# Tuning a minibinder against clathrin heavy chain

The target is clathrin heavy chain from Spiruromorpha, possibly a single domain of it: EEFDQVQLKSGAKGILSFIAQARDWESEGEYIRAIQCYLKVKDSETADTDTVVNALKRAGELAIKFLSDDVTSAIVDEIAEIFIHLKRFIEAAELFLASNQPDNAIKAFLLGGQWSKAKKLAMEFVPDLADFVDEKYRESLKQQGRLGELMDVDIVSAIDALLEHGQWEKALEIAHQQKVSY

The starting design is a 66-residue minibinder: GPEDQAEIRRAKAEILRRLPEVAGDNPYLQYAADIMTFKAEGMDDVDEVREMLGVVRRMHAKVRAE

Backbone model:
Amino acid sequence: EEFDQVQLKSGAKGILSFIAQARDWESEGEYIRAIQCYLKVKDSETADTDTVVNALKRAGELAIKFLSDDVTSAIVDEIAEIFIHLKRFIEAAELFLASNQPDNAIKAFLLGGQWSKAKKLAMEFVPDLADFVDEKYRESLKQQGRLGELMDVDIVSAIDALLEHGQWEKALEIAHQQKVSY
Amino acid sequence: GPEDQAEIRRAKAEILRRLPEVAGDNPYLQYAADIMTFKAEGMDDVDEVREMLGVVRRMHAKVRAE
């Protein structure tokens, strides 16, 4: 007889027990223990995604508010990785922003297809990533636009190079000259 | 300046309005237009925006004449 299963057999309440314990630790000012309890929700097979995300958000908020920058960064990285696996890219990006990690926020926005938000952050805070954002946007267009099925890779590469160097007219002229078979 | 920013906004709006008509059904033009749209949205130099708008106007006229 497993002690934990017997003691906690009030249905599928394991995740709610971790959240309740975390809130108790939080009320006592034991923030590291609260965070550790909130983080345990990641292992639930039965919890809905929103409940997991909300608990992990709270863990991140506590870390940002009460722990040192180095410890916070490690916790935020772990939580954001979970958000990325859950396809919650905007939540990951917002957590990275709250912990002053604009580079990682940009990358999370890119994974979530938030091209304009990623571009604004790069231009404002991380100019070195602006070209990377443009590259990722181009990659997304190639995947969406059936590029490998209908279009000559060499022509697309020429267009890319011309656009990168601001030669708008030459890029459009080459594209216009291509006769596309039906 | 404020006058440059207003010009930039107007030029971007015109670029965005014309590029789909330039592209039509040509996938190479659609690809180029999508990238130019994204680059135009990030432009903050009035001279660069003017250059792109001039190019878009010329290509638009060329495509419509055909």

The site is mostly helical. The binder's second helix sets Tyr28 and Tyr31 against a hydrophobic stretch around the target's Val156 and Ile159, and Phe38 against its Trp115 and Tyr137. The third helix runs past the target's Trp168, Leu172 and His176. Every structure here is predicted, and every outcome is computed from those models rather than measured. Each mutant is made from, and compared with, the best design so far: the incumbent.

## 1. F38I+G42N+M52I

Is F38I+G42N+M52I harmful or helpful?

Result: Neither, by prediction, so the starting design remains the incumbent. The binder's Ile38 keeps the target's Trp115 and Tyr137 but no longer reaches Val133 or Asp134 as the ring does. Binder Asn42 adds hydrogen bonds to target Ser116 and the Lys120 backbone, which may offset that loss. Ile52, like methionine, rests on target Trp168.

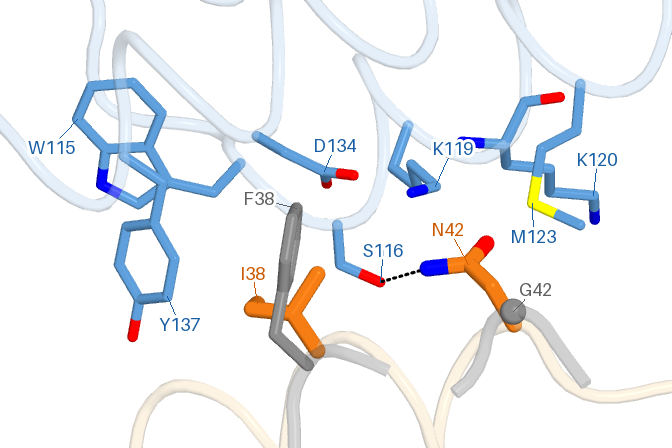
F38I and G42N, with old side chains gray, new ones orange and target residues blue, including Trp115, Ser116, Lys119 and Tyr137. Only one of the repeated predictions is pictured each time, with dashes for its possible hydrogen bonds; the text goes by what most predictions agree on, which may be fewer bonds.

## 2. M52K

Verdict on M52K?

Result: Neutral in the model, and not kept. Binder Lys52 still lies against the target's Trp168, as its long hydrocarbon stem allows, and adds a hydrogen bond to the Gly166 backbone. Meanwhile the binder's Lys39 and Met43 leave that tryptophan, perhaps cancelling any benefit.

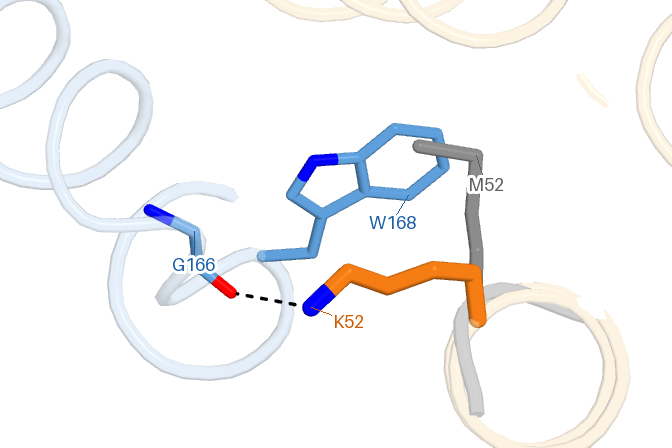
M52K beside the target's Gly166 and Trp168.

## 3. D34E+M52R+M59F

Any binding penalty from D34E+M52R+M59F?

Result: None predicted, and no bonus either, so the incumbent stays. The binder's longer Glu34 gains a hydrogen bond to target Tyr137, and its Arg52 bonds to the target's Gly166 backbone. Binder Phe59 covers the same target residues as methionine (Leu172, Glu173 and His176), suggesting that a ring finds little extra to hold.

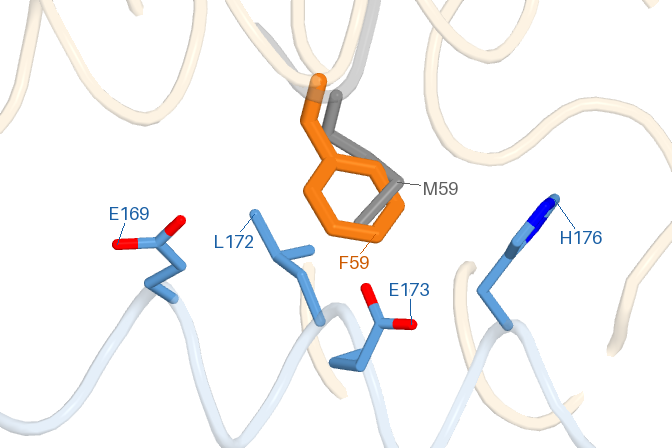
M59F with the target's Glu169, Leu172, Glu173 and His176.

## 4. V63L

Gain, loss or no change from V63L?

Result: No computed change, and valine stays. Late in the binder's third helix, Val63 only grazes the target's His176. The longer leucine settles against it, but binder Met59 loses its own contact there, so one contact seems simply to replace another.

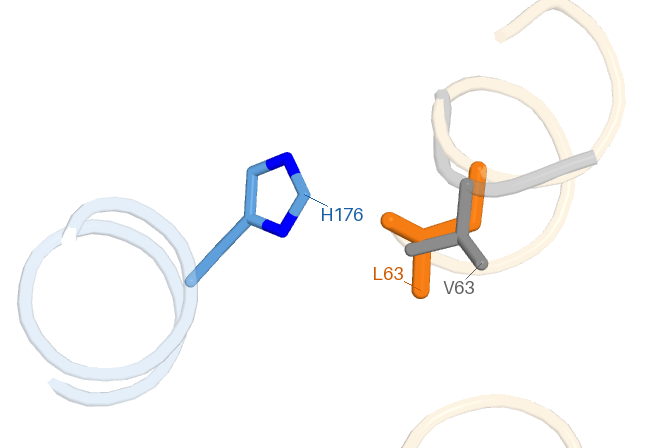
V63L next to the target's His176.

## 5. Y28W+D34E+G42N

Is Y28W+D34E+G42N harmful or helpful?

Result: Neither, the prediction suggests, and nothing carries forward. Binder Trp28 stays among the target's Ile155, Val156 and Ala175, but gives up tyrosine's contacts with Met151 and Ile159 and its hydrogen bond to the Asp152 backbone. Binder Glu34 bonds to target Tyr137 and Asn42 meets target Lys119, possibly compensating.

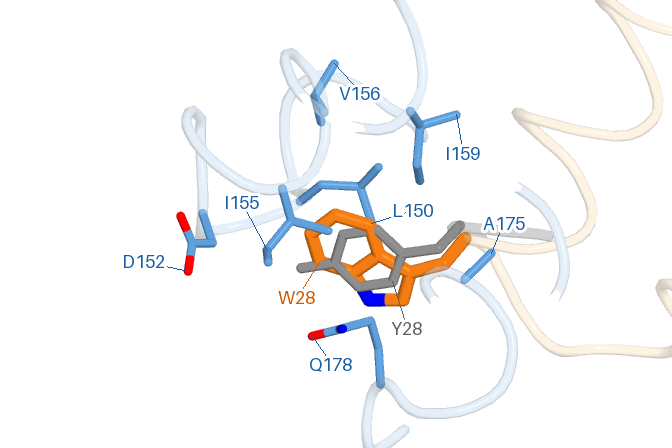
Y28W among the target's Asp152, Ile155, Val156, Ile159 and Ala175.

## 6. M52I

Verdict on M52I?

Result: Predicted to be neutral, leaving the incumbent in place. The binder's branched Ile52 leans on the target's Trp168 just as methionine does, and binder Glu51 joins it. That ring appears to accept several side-chain shapes here.

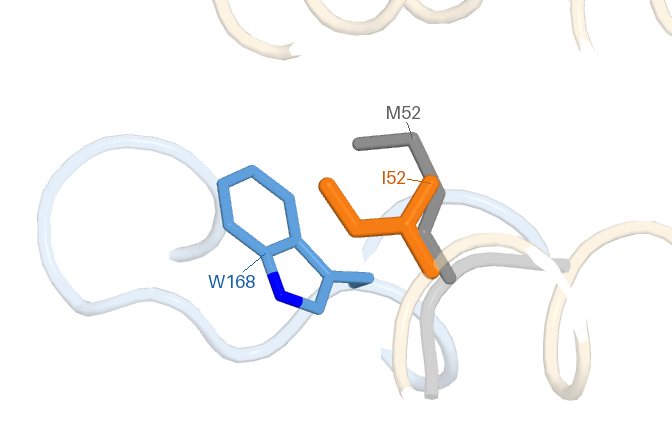
M52I beside the target's Trp168.

## 7. I35M+M52K+E66Q

Any binding penalty from I35M+M52K+E66Q?

Result: None; it's a predicted bonus, and this mutant becomes the incumbent. Binder Met35 keeps isoleucine's contact with target Leu163 but drops Arg138. Lys52 again bonds to the target's Gly166 backbone, and Gln66 preserves the hydrogen bond to target His176 without glutamate's charge. M52K alone is neutral, so the gain presumably needs at least one of the other replacements, though the contacts don't reveal which.

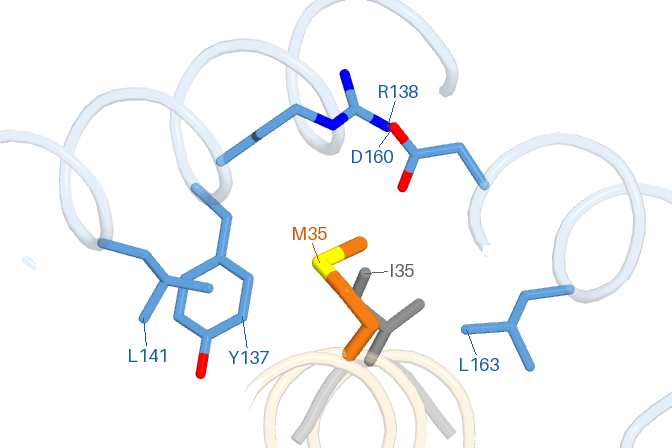
I35M with the target's Arg138, Leu141 and Leu163.

## 8. P27A+A32R+F38H

Gain, loss or no change from P27A+A32R+F38H?

Result: A large predicted loss, and the mutant is dropped. It cannot be placed reliably on the target, so its contacts are unknown. In the incumbent, Pro27 touches target Met151, and Ala32 sits at the edge of the target's Ile159, Leu163 and Leu172. A long, charged arginine may fit that oily spot poorly, and histidine may be too polar to stand in for binder Phe38, but no single replacement can be blamed.

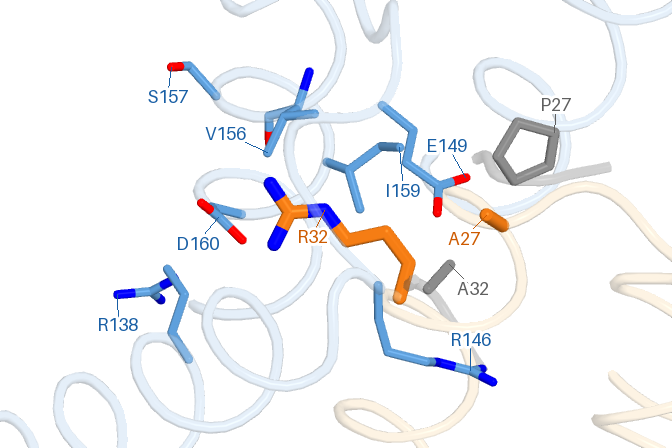
A32R and P27A, laid onto the incumbent's pose, near the target's Arg138, Val156, Ile159 and Asp160.

## 9. Y28R+M35W+Q66T

Is Y28R+M35W+Q66T harmful or helpful?

Result: Very harmful, as modelled, so the incumbent stands. Binder Arg28 bonds to the target's Ala175 backbone but abandons Ile155, Val156 and Ile159, the hydrophobic surface that tyrosine covers. Trp35 adds contact with target Arg138, while the short Thr66 loses the hydrogen bond to target His176. Uncovering the hydrophobic patch is a plausible cause, although it isn't tested alone.

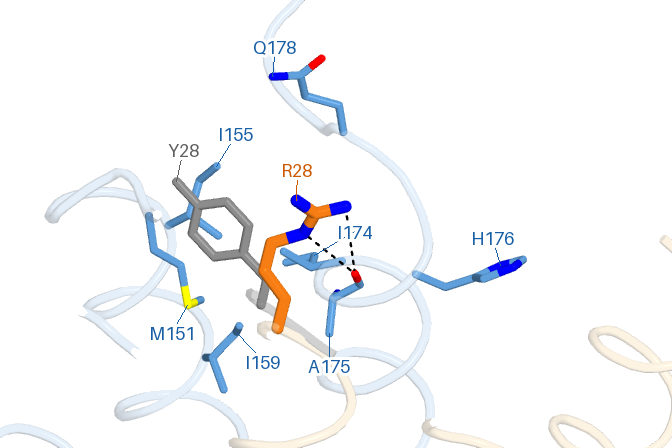
Y28R with the target's Met151, Ile155, Ile159 and Ala175.

## 10. M36F+F38V+K52H

Verdict on M36F+F38V+K52H?

Result: Strongly detrimental in the prediction, and discarded. Where binder Phe38 reaches the target's Trp115, Val133 and Tyr137, the small valine makes no lasting contact. Binder Phe36 loses target Leu163, and His52 loses the bond to target Gly166. The binder's Val55 and Val56 also slip off target Trp168, so the damage may be spread across both contacting helices.

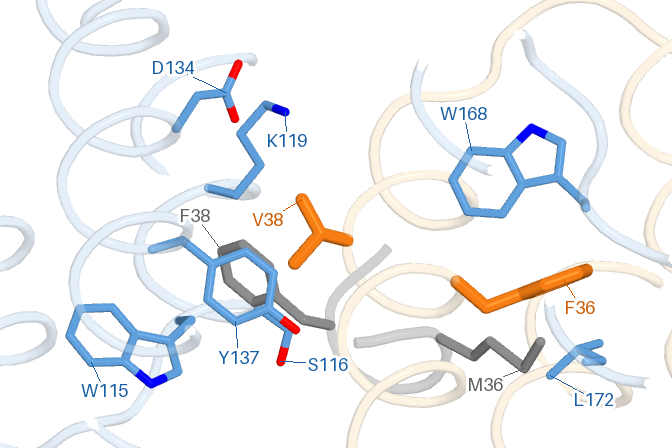
M36F and F38V with the target's Trp115, Tyr137, Trp168 and Leu172.

## 11. E41D

Any binding penalty from E41D?

Result: None expected, and no bonus either, so glutamate stays. Binder Glu41 rests against the target's Ser116, and the shorter aspartate forms a hydrogen bond with it. Such bonds compete with water, which may explain why this one earns so little.

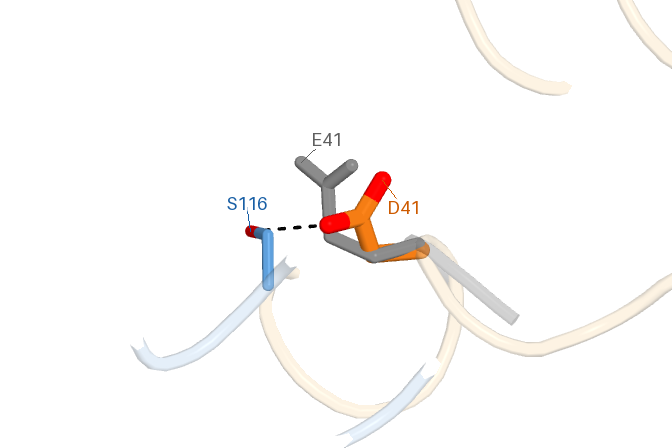
E41D beside the target's Ser116.

## 12. D34P

Gain, loss or no change from D34P?

Result: A predicted gain, and D34P joins the incumbent. Binder Pro34 keeps aspartate's contact with the target's Leu141 but gives up its salt bridge to Arg146. Elsewhere, binder Tyr31 picks up target Lys142 and Met151, and binder Ile15 reaches target Trp168, while the binder's Pro27 and Lys39 lose some packing.

Proline lacks a backbone NH and often bends a helix, so it may adjust how the second helix sits. The gain belongs to this replacement, but its direct contacts don't explain it.

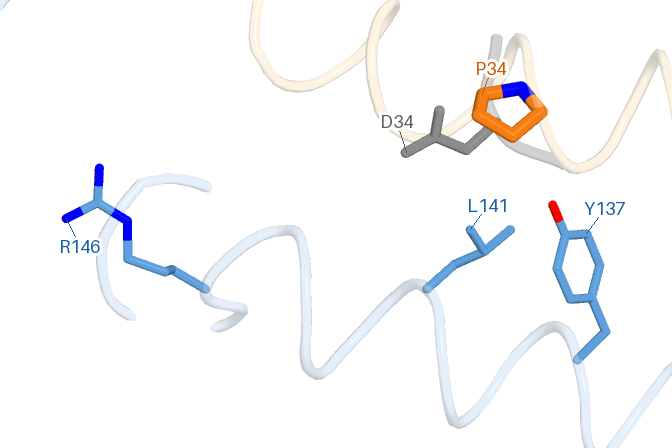
D34P with the target's Tyr137, Leu141 and Arg146.

## 13. L16K+K39I+A40L

Is L16K+K39I+A40L harmful or helpful?

Result: Apparently neither, in the model, so none is kept. Replacing binder Lys39 removes salt bridges to the target's Asp134 and Glu164, but also a likely repulsion from its Arg138. The binder's Ile39 and Leu40 now touch target Trp168 in place of Ile15 and Met43, and these trades seem to balance. Binder position 16 has no stable target contact either way.

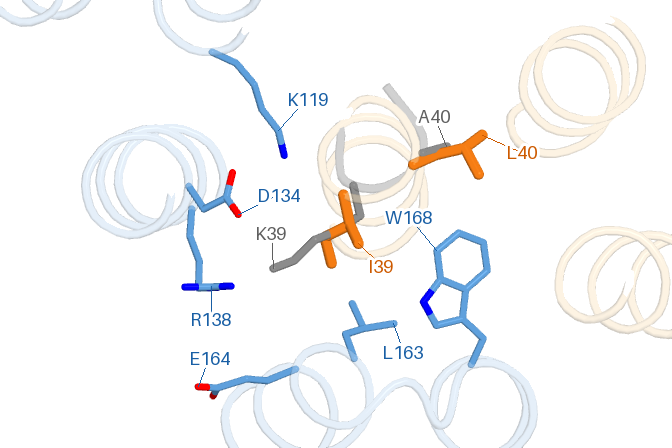
K39I and A40L among the target's Asp134, Arg138, Glu164 and Trp168.

## 14. G42E+V56L+V63Y

Verdict on G42E+V56L+V63Y?

Result: Computed to be severely detrimental, so the incumbent holds. Binder Gly42 skims the target's Lys119 and Met123, whereas glutamate finds no steady partner. Leu56 keeps valine's contact with target Trp168, and Tyr63 packs against target His176. None of this explains so large a drop. Farther off, binder Tyr31 loses target Ile159 and binder Met35 loses target Asp134 and Leu141, hinting that the added bulk shifts the second helix.

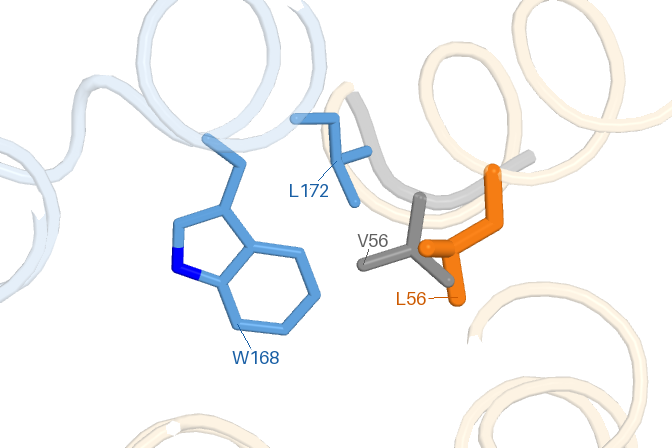
V56L beside the target's Trp168 and Leu172.

## 15. Y31M+E41S+M59Q

Any binding penalty from Y31M+E41S+M59Q?

Result: Yes, a heavy predicted penalty, and the mutant is set aside. Binder Tyr31 spans the target's Leu141, Lys142 and Ile159 and hydrogen-bonds to Asp160. Methionine, with neither ring nor hydroxyl, loses all of these. Binder Ser41 drops the bond to target Ser116, while Gln59 trades contact with target Glu173 for a bond to His176. Losing the tyrosine looks the likeliest cause, though the others may contribute.

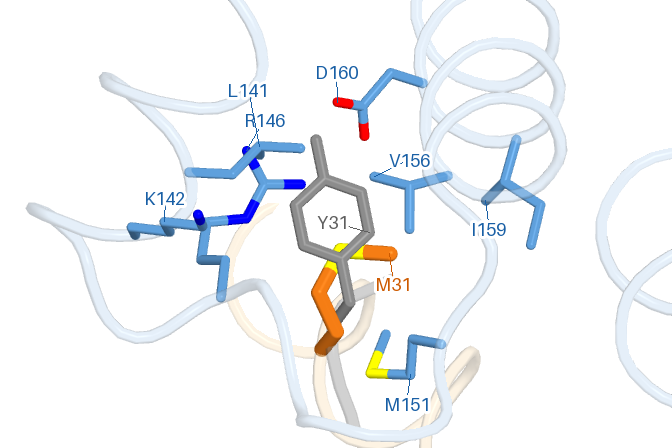
Y31M with the target's Leu141, Met151, Val156, Ile159 and Asp160.

## 16. M36A

Gain, loss or no change from M36A?

Result: No predicted change, and methionine stays. Binder Ala36 still touches the target's Trp168 but cannot reach Leu163 or Leu172. That packing may be dispensable, or offset as binder Met35 meets target Tyr137 and binder Lys62 meets target His176.

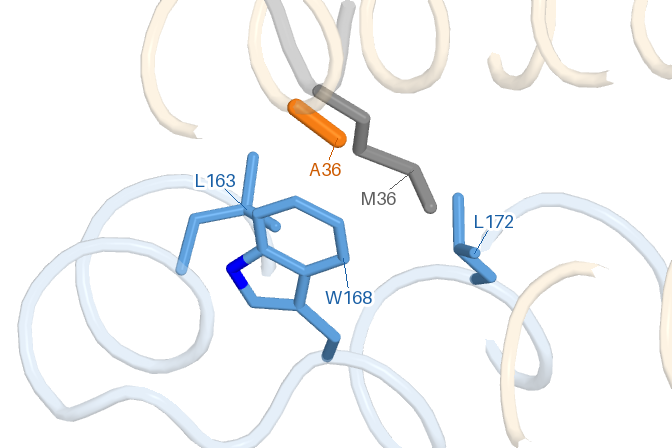
M36A with the target's Leu163, Trp168 and Leu172.

## The final design

The best design is mutant 12, which carries D34P+I35M+M52K+E66Q and is predicted to bind far better than the start.

Its sequence is: GPEDQAEIRRAKAEILRRLPEVAGDNPYLQYAAPMMTFKAEGMDDVDEVREKLGVVRRMHAKVRAQ

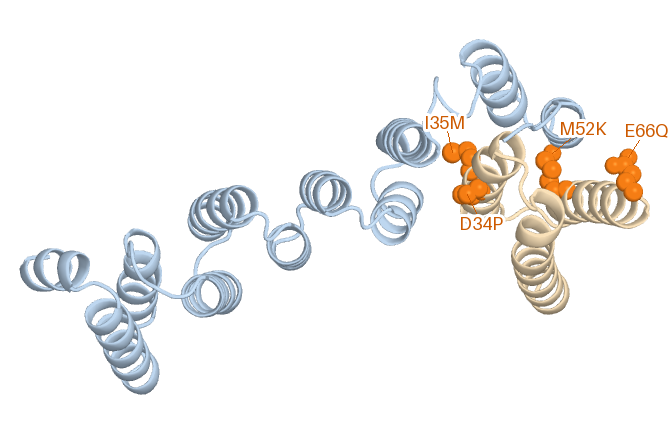
The whole final complex, with the target pale blue, the binder pale orange and side chains that differ from the start as orange spheres.

## What this target wants

The predictions favor aromatic side chains along the binder's second helix. Tyr28 and Tyr31 cover the hydrophobic patch around target Val156 and Ile159 while bonding to the target's Asp152 backbone and Asp160, and Phe38 meets target Trp115 and Tyr137. Mutants containing Trp28 or Ile38 break even, so other sizeable hydrophobic residues may serve there.

The models also favor proline at binder position 34, and Met35, Lys52 and Gln66 as a set. Around target Trp168 they are more permissive: binder position 52 accepts methionine, isoleucine or lysine, and position 36 can shrink to alanine. An extra hydrogen bond alone brings no clear predicted gain.

What they disfavor is less certain, because every large loss involves several replacements. The pattern argues against arginine at binder positions 28 and 32, methionine at 31, valine or histidine at 38, and enlarging 42, 56 and 63 together.